Antibody mutations against a DjlA domain protein

The target is a co-chaperone DjlA N-terminal domain-containing protein from Alteromonadaceae.

Target sequence: MKFDLFLKSMDMGHCHDQKQREALFDLVLFLIVADGVITEQESEFMHKWLDTIEWNADLSKEEYYTTTLIKCYAAIKTDTVEDYLTHRAKLLIDEDMKQQAMQLVRDVAIADDELDAAEQQAIDLLSELLEK

Starting antibody Fv, numbered sequentially along each chain: VH: EVQLQESGPSLVKPSQTLSLTCSVTGDWSRILLYSWIRKFPGNKLEYMGYITNFGITIYHPSLKSRISITRDTSKNQYYLQLNSVTTEDTATYYCASFPVPVWGAGTTVTVSS VL: DIVLTQSPATLSVTPGDSVSLSCRASQSVENFLHWYQQKSHESPRLLIKYASILQSGIPSRFSGSGSGTDFTLSINSVETEDFGMYFCQQIYSVLFTFGGGTKLEIK

Predicted structure:
Amino acid sequence: MKFDLFLKSMDMGHCHDQKQREALFDLVLFLIVADGVITEQESEFMHKWLDTIEWNADLSKEEYYTTTLIKCYAAIKTDTVEDYLTHRAKLLIDEDMKQQAMQLVRDVAIADDELDAAEQQAIDLLSELLEK
Amino acid sequence: EVQLQESGPSLVKPSQTLSLTCSVTGDWSRILLYSWIRKFPGNKLEYMGYITNFGITIYHPSLKSRISITRDTSKNQYYLQLNSVTTEDTATYYCASFPVPVWGAGTTVTVSS
Amino acid sequence: DIVLTQSPATLSVTPGDSVSLSCRASQSVENFLHWYQQKSHESPRLLIKYASILQSGIPSRFSGSGSGTDFTLSINSVETEDFGMYFCQQIYSVLFTFGGGTKLEIK
């Protein structure tokens, strides 16, 4: 599955900056929902992630997850994906966080599942943004 | 294509538990939120709450002490339990999905002695 | 809770009239606002999503505008099939809420 490699390669909770944790979370969720399908494996991944990450915000992890699902879908339907992804990617200022995001992009890009247009657009944009 | 259909009792006595089932047919794999919504006499809508595709629940604060939304993926069903009902819970109950905004036909539940 | 206030509560018109329905939010919901139509004995029907995007299969006489706190549903040249209830819904917060509704009725 496209996220099995990402899960094996990622330390989901080592970043101390809440805004960067939120930004990475947003990117992962966007790629999960980009084709409108959430698999059992993707659900298990999100459950493990929610259990392991440090969280210091007014919204609970669960509330943030739900809000982000809605926003990701909205970005697709309103054709604002570039603005959304650009904003979230630019919040990743620590090299460790950028490397985790690049690993996400690589793992999705080499997955044997067929990518839809929204996923391909996201991968292309994120590759460009994160290599700077 | 997704279709939703409510089933359950049409009459419930005060203080009892209202239990409703939503049966989902078609490609439910694209549903992110599994919702219950009700319409009161007088045409007011209330979003009661939802369960996400991996089990997170969000409930209206006024219902939080007595509502439960659960899901059985093996049966393609999800459920509403509303405990300790009163006549103020008389309404038409809808199941609904997000982001594909499909609504069931609705089932009217009357709470009376 | 984000409160949505719809006005007017009732709007009486003749077929062929053009109308506007208002929805005001108690705080900004950006463009995360939907409009629904509900006719008697039917389920709600999505008309407009994300403030201004016409749902597939909905006649082009329906349109939506606004952002933030002030939203408008417009119906150009009302037809007899358009009479019924209209609701706005915000999906900005995790706790979704509906407006109180506007009844569109024949004069």
């Amino acid at each position: 599955m496209k996220f099995d490699l990402f899960l094996k390669s990622m330390d989901m909770g080592h970043c101390h900056d809440q805004k960067q944790r939120e930004a990475l979370f947003d990117l992962v969720l966007f790629l999960i929902v980009a084709d409108g399908v959430i698999t059992e494996q993707e659900s298990e991944f999100m459950h493990k992630w929610l259990d392991t990450i440090e969280w210091n915000a007014d919204l609970s992890k669960e509330e943030y997850y739900t809000t982000t699902l809605i926003k990701c879908y909205a970005a697709i339907k309103t054709d604002t994906v570039e603005d959304y992804l650009t904003h979230r990617a630019k919040l990743l200022i620590d090299e460790d966080m950028k490397q985790q995001a690049m690993q996400l992009v690589r793992d999705v890009a080499i997955a044997d599942d067929e990518l839809d247009a929204a996923e391909q657009q996201a991968i292309d944009l994120l590759s460009e943004l994160l290599e700077k | 294509e997704v279709q939703l259909q409510e089933s359950g009792p049409s009459l419930v006595k005060p203080s009892q538990t209202l239990s409703l089932t939503c049966s989902v047919t078609g490609d439910w794999s694209r549903i992110l939120l599994y919702s219950w919504i009700r319409k009161f006499p007088g045409n007011k809508l209330e979003y009661m709450g939802y369960i996400t595709n991996f089990g997170i629940t969000i409930y209206h604060p006024s219902l939080k002490s007595r509502i439960s939304i659960t899901r059985d993926t093996s049966k393609n069903q999800y459920y509403l339990q509303l405990n300790s009902v009163t006549t103020e819970d008389t309404a038409t109950y809808y199941c609904a999905s997000f982001p594909v905004p499909v609504w069931g036909a609705g089932t009217t539940v009357t709470v009376s002695s | 809770d984000i409160v949505l206030t719809q006005s007017p509560a009732t709007l009486s018109v003749t077929p062929g009239d053009s109308v506007s329905l208002s929805c005001r939010a108690s705080q900004s919901v950006e463009n995360f606002l939907h409009w629904y139509q509900q006719k008697s004995h039917e389920s709600p029907r999505l008309l407009i999503k994300y403030a201004s995007i016409l749902q597939s299969g909905i006649p082009s006489r329906f349109s939506g505008s606004g952002s933030g706190t002030d939203f408008t549903l417009s119906i150009n040249s009302v037809e007899t099939e358009d009479f019924g209830m209209y609701f706005c819904q915000q999906i900005y917060s995790v706790l979704f809420t509906f407006g109180g509704g506007t009844k569109l009725e024949i004069k």

All structures and binding effects here are computed, and only experiments could confirm them.

Q: How does heavy-chain Tyr50Asn/light-chain Val94Leu compare with the starting template?

A: It is predicted to weaken binding, so the template stays. Heavy-chain Tyr50 originally rests on target Thr66, and light-chain Val94 on target Glu63, Thr66 and Thr67. The variant cannot be placed reliably, leaving the cause unclear.

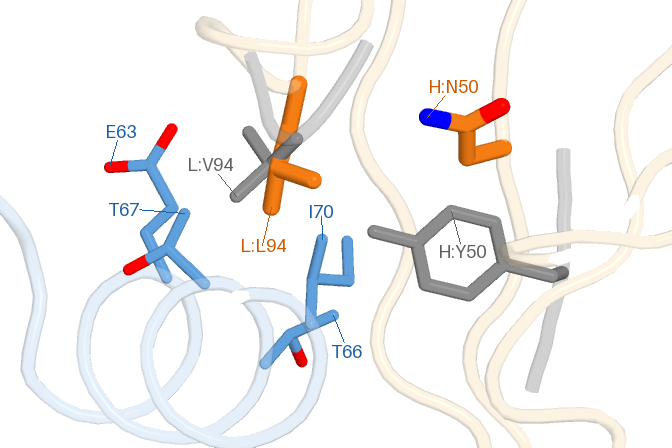
Light-chain Val94Leu and heavy-chain Tyr50Asn, with old side chains gray, new ones orange, and target Glu63, Thr66, Thr67 and Ile70 blue. Dashes in these pictures mark polar contacts in a single prediction; the text counts only contacts that most of the models share.

Q: What does heavy-chain Asn53Arg/light-chain Phe32Pro do?

A: Predicted affinity decreases sharply. In the template, the asparagine meets target Ile38 and the phenylalanine covers target Ile70, Lys71 and Ala74. Arginine may crowd its site or proline may distort its loop, but no dependable structure tests either idea.

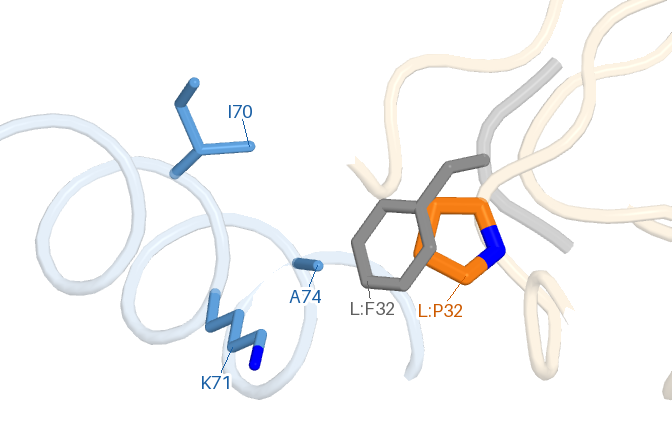
Light-chain Phe32Pro beside target Ile70, Lys71 and Ala74.

Q: How does heavy-chain Arg30His/Pro99Trp fare?

A: The calculation strongly disfavors it. The original arginine lies against target Val37 and the proline against target Tyr73. Tryptophan might be too bulky here, although the variant's placement is uncertain and neither mutation is isolated.

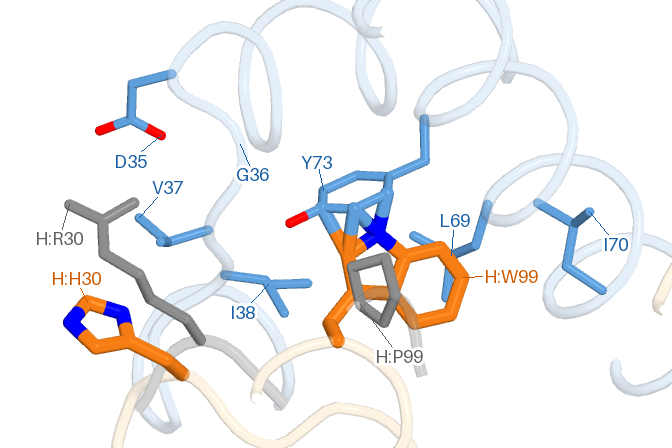
Heavy-chain Arg30His/Pro99Trp near target Val37, Ile38, Leu69 and Tyr73.

Q: What happens with light-chain Phe32Leu?

A: It is predicted to strengthen binding and becomes the template. Leucine only grazes target Ile70, Lys71 and Ala74, where phenylalanine packs, and light-chain Val94 loses target Thr66. Reduced contact does not explain the gain, though a smaller nonpolar side chain may fit more easily.

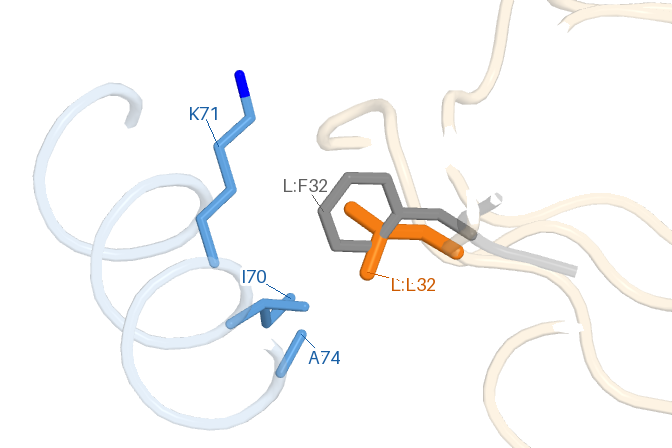
Light-chain Phe32Leu with target Ile70, Lys71 and Ala74.

Q: What is the effect of heavy-chain Tyr50Thr/light-chain Ile53Gln?

A: Predicted affinity is about the same, and the template is retained. Threonine gives up target Thr66, while glutamine trades packing on target Thr78 for a hydrogen bond to the target Lys77 backbone. New heavy-chain contacts with target His47, Tyr65 and Thr66 may offset the losses.

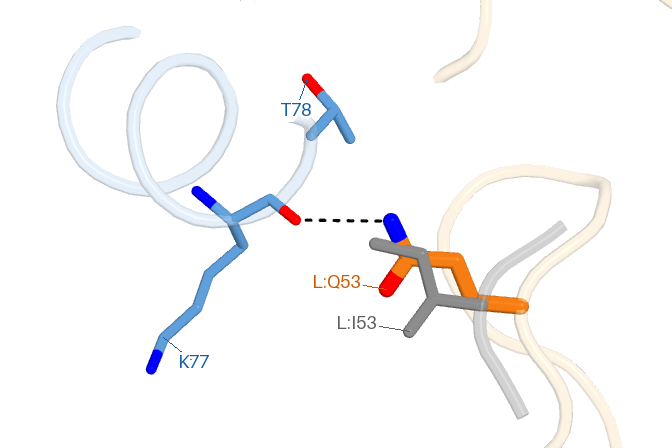
Light-chain Ile53Gln beside target Lys77 and Thr78.

Q: What about light-chain Leu32Arg?

A: This variant is expected to be a much weaker binder. It yields no trustworthy bound structure, but leucine's site borders target Ile70, Lys71 and Ala74. A long, positive side chain plausibly suits neither the nonpolar residues nor the lysine.

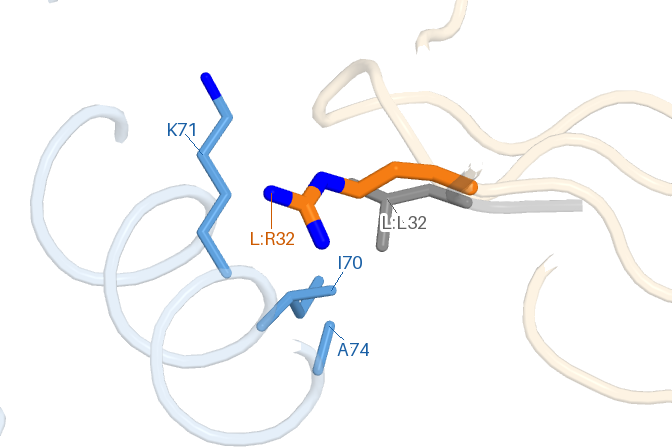
Light-chain Leu32Arg overlaid on the earlier design's pose, with target Ile70, Lys71 and Ala74.

Q: How does light-chain Tyr92Asp compare?

A: The calculation has no real preference, so tyrosine stays. Packing against target Lys71 gives way to a salt bridge with it, and light-chain Leu32 also settles against that lysine. The charge pair may only repay the lost packing and the cost of shedding water.

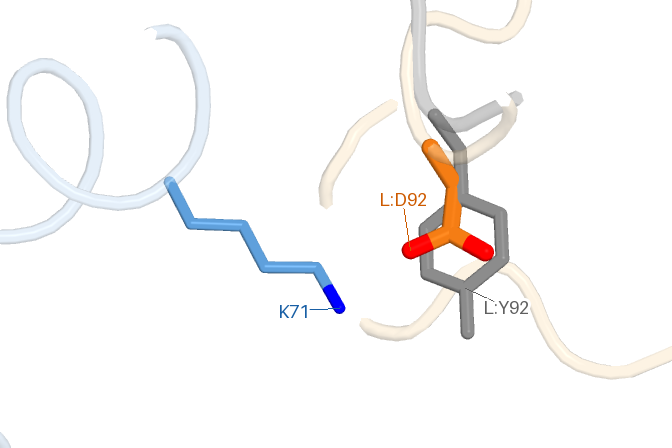
Light-chain Tyr92Asp next to target Lys71.

Q: What follows from heavy-chain Ser29Lys/Phe54Trp?

A: Predicted binding hardly changes, and neither mutation is kept. Lysine, like serine, only brushes target Val37. Tryptophan retains target Tyr65 but exchanges Ser43 for His47 and Leu69, apparently an even trade.

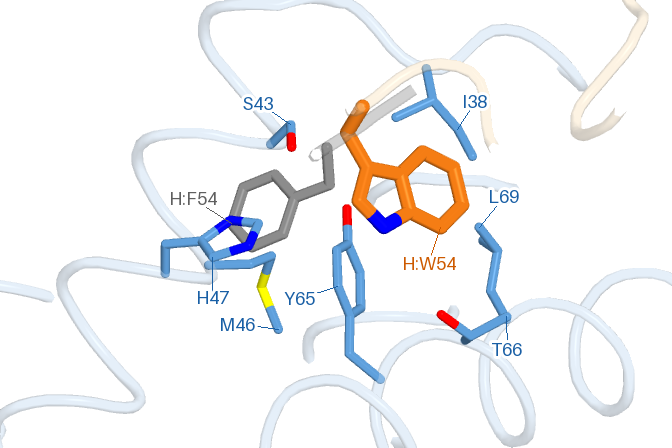
Heavy-chain Phe54Trp among target Ser43, His47, Tyr65 and Leu69.

Q: What does light-chain Tyr92His do?

A: It is expected to bind about as well as the template, which stays. Histidine skims target Thr67 and Lys71 instead of packing on the lysine. Together with the aspartate result, this suggests a tolerant position.

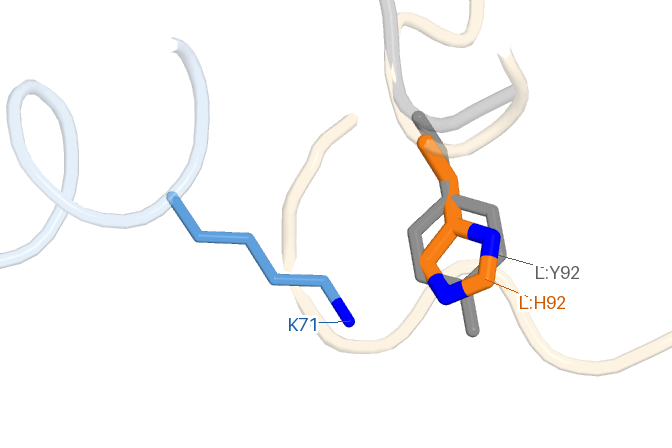
Light-chain Tyr92His next to target Lys71.

Q: How does heavy-chain Ser29Arg/Tyr34Trp fare?

A: Predicted affinity increases, and both mutations enter the template. Arginine packs against target Val37, which serine scarcely reaches, while neither residue at heavy-chain position 34 holds a steady target contact. Heavy-chain Leu33 and Thr52 gain packing on target Leu69 and Tyr65, and heavy-chain Tyr50 hydrogen-bonds to target Thr66. Tryptophan may act indirectly, but the credit cannot be divided.

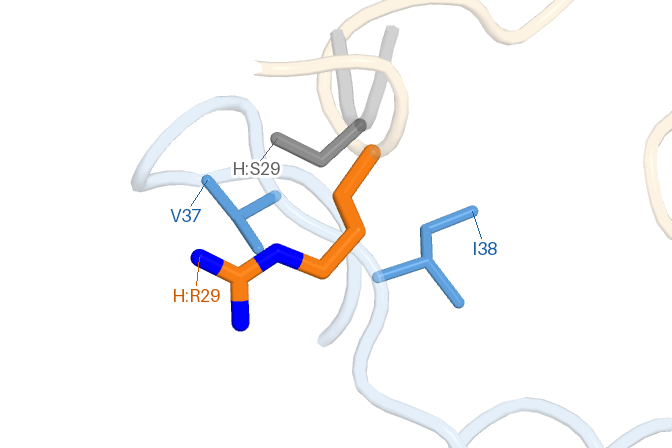
Heavy-chain Ser29Arg beside target Val37 and Ile38.

Q: What happens with heavy-chain Pro99Ser/light-chain Ile91Trp?

A: The pair is predicted to weaken binding greatly. Serine still meets target Tyr73, and tryptophan adds target Ala74 to Ile70. However, heavy-chain Arg30 loses target Asp35 and Val37, and heavy-chain Leu33 loses target Leu69. Extra bulk or a looser loop may shift the antibody.

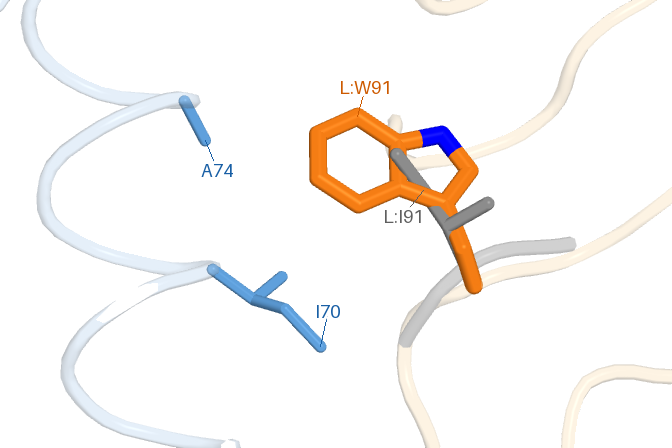
Light-chain Ile91Trp with target Ile70 and Ala74.

Q: What is the effect of heavy-chain Phe54Thr?

A: Predicted affinity stays level, and the template is unchanged. Packing on target Ser43, Met46 and Tyr65 fades to glancing contact with Met46, His47 and Tyr65. A new hydrogen bond from heavy-chain Asn53 to target Tyr65 may compensate.

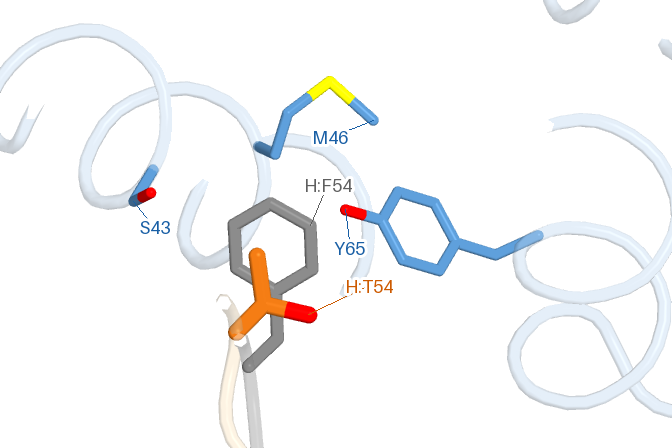
Heavy-chain Phe54Thr near target Ser43, Met46 and Tyr65.

Q: How does heavy-chain Leu33Gln compare?

A: It is roughly neutral in the calculation and is not adopted. Glutamine loses leucine's packing on target Leu69 and only grazes Thr66 and Ile70. Contacts gained elsewhere, with target His47, Thr67 and Lys71, may balance this.

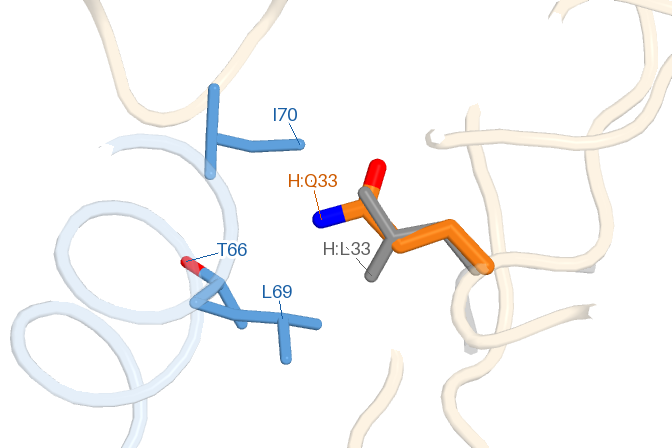
Heavy-chain Leu33Gln with target Thr66, Leu69 and Ile70.

Q: What about heavy-chain Leu32Ala?

A: The calculation favors it, and it joins the template. Alanine keeps target Leu69 and exchanges Ile38 for Tyr73. Heavy-chain Arg29 gains a backbone-to-backbone hydrogen bond with target Ile38, and heavy-chain Phe98 reaches target Tyr73. The smaller side chain may let the loop seat better, outweighing lost hydrogen bonds to target Asp35 and Thr66 and the approach of light-chain Lys49 to the like-charged target Lys77.

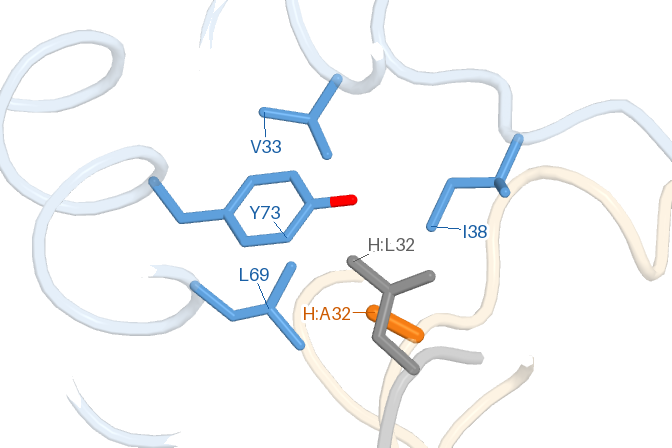
Heavy-chain Leu32Ala among target Val33, Ile38, Leu69 and Tyr73.

Q: What follows from heavy-chain Phe54Ile?

A: This variant is expected to be a stronger binder and becomes the template. Isoleucine keeps target Ser43 and Tyr65, replacing contacts at Ile38 and Met46 with His47. Heavy-chain Asn53 now hydrogen-bonds to target Ser43 and Tyr65. Isoleucine may make room for these bonds while preserving packing that threonine lacks.

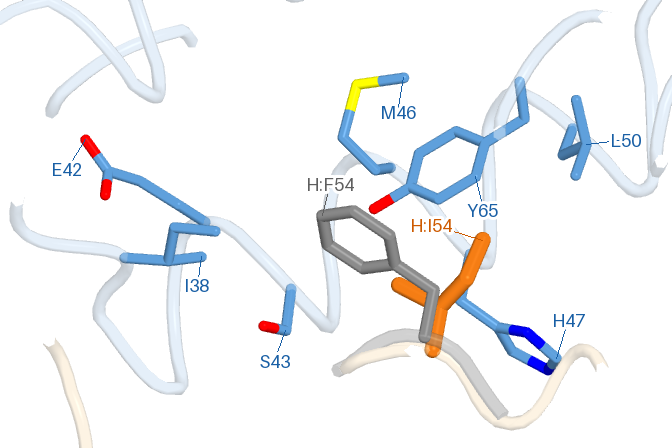
Heavy-chain Phe54Ile among target Ile38, Ser43, Met46, His47 and Tyr65.

Q: What does heavy-chain Arg30Met do?

A: Little change in affinity is predicted, so arginine remains. Its packing on target Val37 gives way to faint contact with Gly36 and Val37, and heavy-chain Trp28 leaves target Glu40. These contacts seem to contribute little in this template.

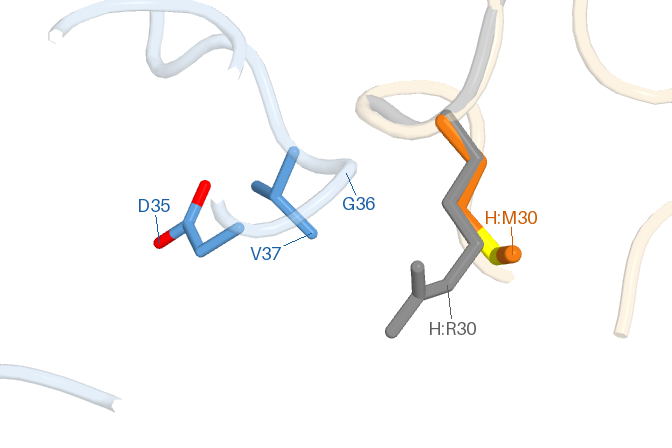
Heavy-chain Arg30Met beside target Asp35, Gly36 and Val37.

Q: How does heavy-chain Thr52Leu/light-chain Tyr50Glu fare?

A: Predicted affinity decreases, and the template stands. Leucine sits more firmly on target Tyr65 and Thr66 than threonine does. Glutamate keeps target Ala74 but loses tyrosine's contacts with Lys77 and Thr78, and packing elsewhere on target Glu40 and Glu63 disappears. Losing the broad aromatic ring may be costly, though either mutation could be responsible.

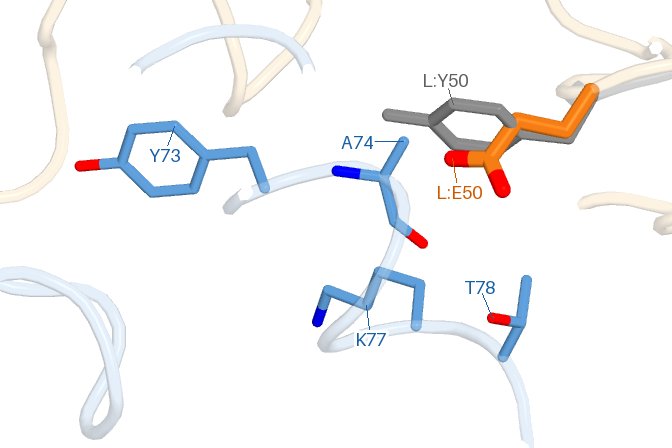
Light-chain Tyr50Glu near target Tyr73, Ala74, Lys77 and Thr78.

The best design carries heavy-chain Ser29Arg/Leu32Ala/Tyr34Trp/Phe54Ile and light-chain Phe32Leu, and is predicted to bind far more strongly than the start.

Final sequence: VH: EVQLQESGPSLVKPSQTLSLTCSVTGDWRRIALWSWIRKFPGNKLEYMGYITNIGITIYHPSLKSRISITRDTSKNQYYLQLNSVTTEDTATYYCASFPVPVWGAGTTVTVSS VL: DIVLTQSPATLSVTPGDSVSLSCRASQSVENLLHWYQQKSHESPRLLIKYASILQSGIPSRFSGSGSGTDFTLSINSVETEDFGMYFCQQIYSVLFTFGGGTKLEIK

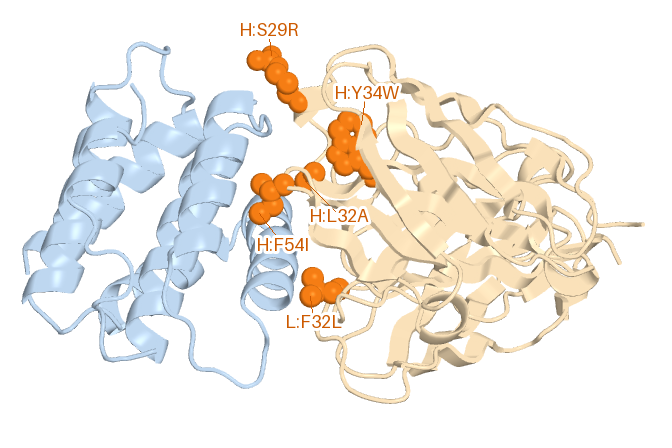
The final complex, with the target pale blue, the binder pale orange and side chains that differ from the start as orange spheres.

The predictions favor largely nonpolar cover for the target's helices. Heavy-chain Phe98 and Pro99, with light-chain Ile91 and Phe96, cover the patch at target Ile70 and Tyr73. Light-chain Tyr50 spans target Ala74, Lys77 and Thr78, while heavy-chain Tyr50 and light-chain Val94 meet target Thr66. Hydrogen bonds come from heavy-chain Asn53, to target Ser43 and Tyr65, and from the backbone of heavy-chain Arg29, to target Ile38. That arginine is favored together with heavy-chain Trp34.

Smaller nonpolar side chains are preferred at heavy-chain positions 32 (alanine) and 54 (isoleucine) and light-chain position 32 (leucine), whereas a salt bridge to target Lys71 brings no predicted gain. The calculations argue against arginine at light-chain position 32. On the less certain evidence of paired mutations, they also discourage proline there, added bulk at light-chain positions 91 and 94, and replacing heavy-chain Pro99 or light-chain Tyr50.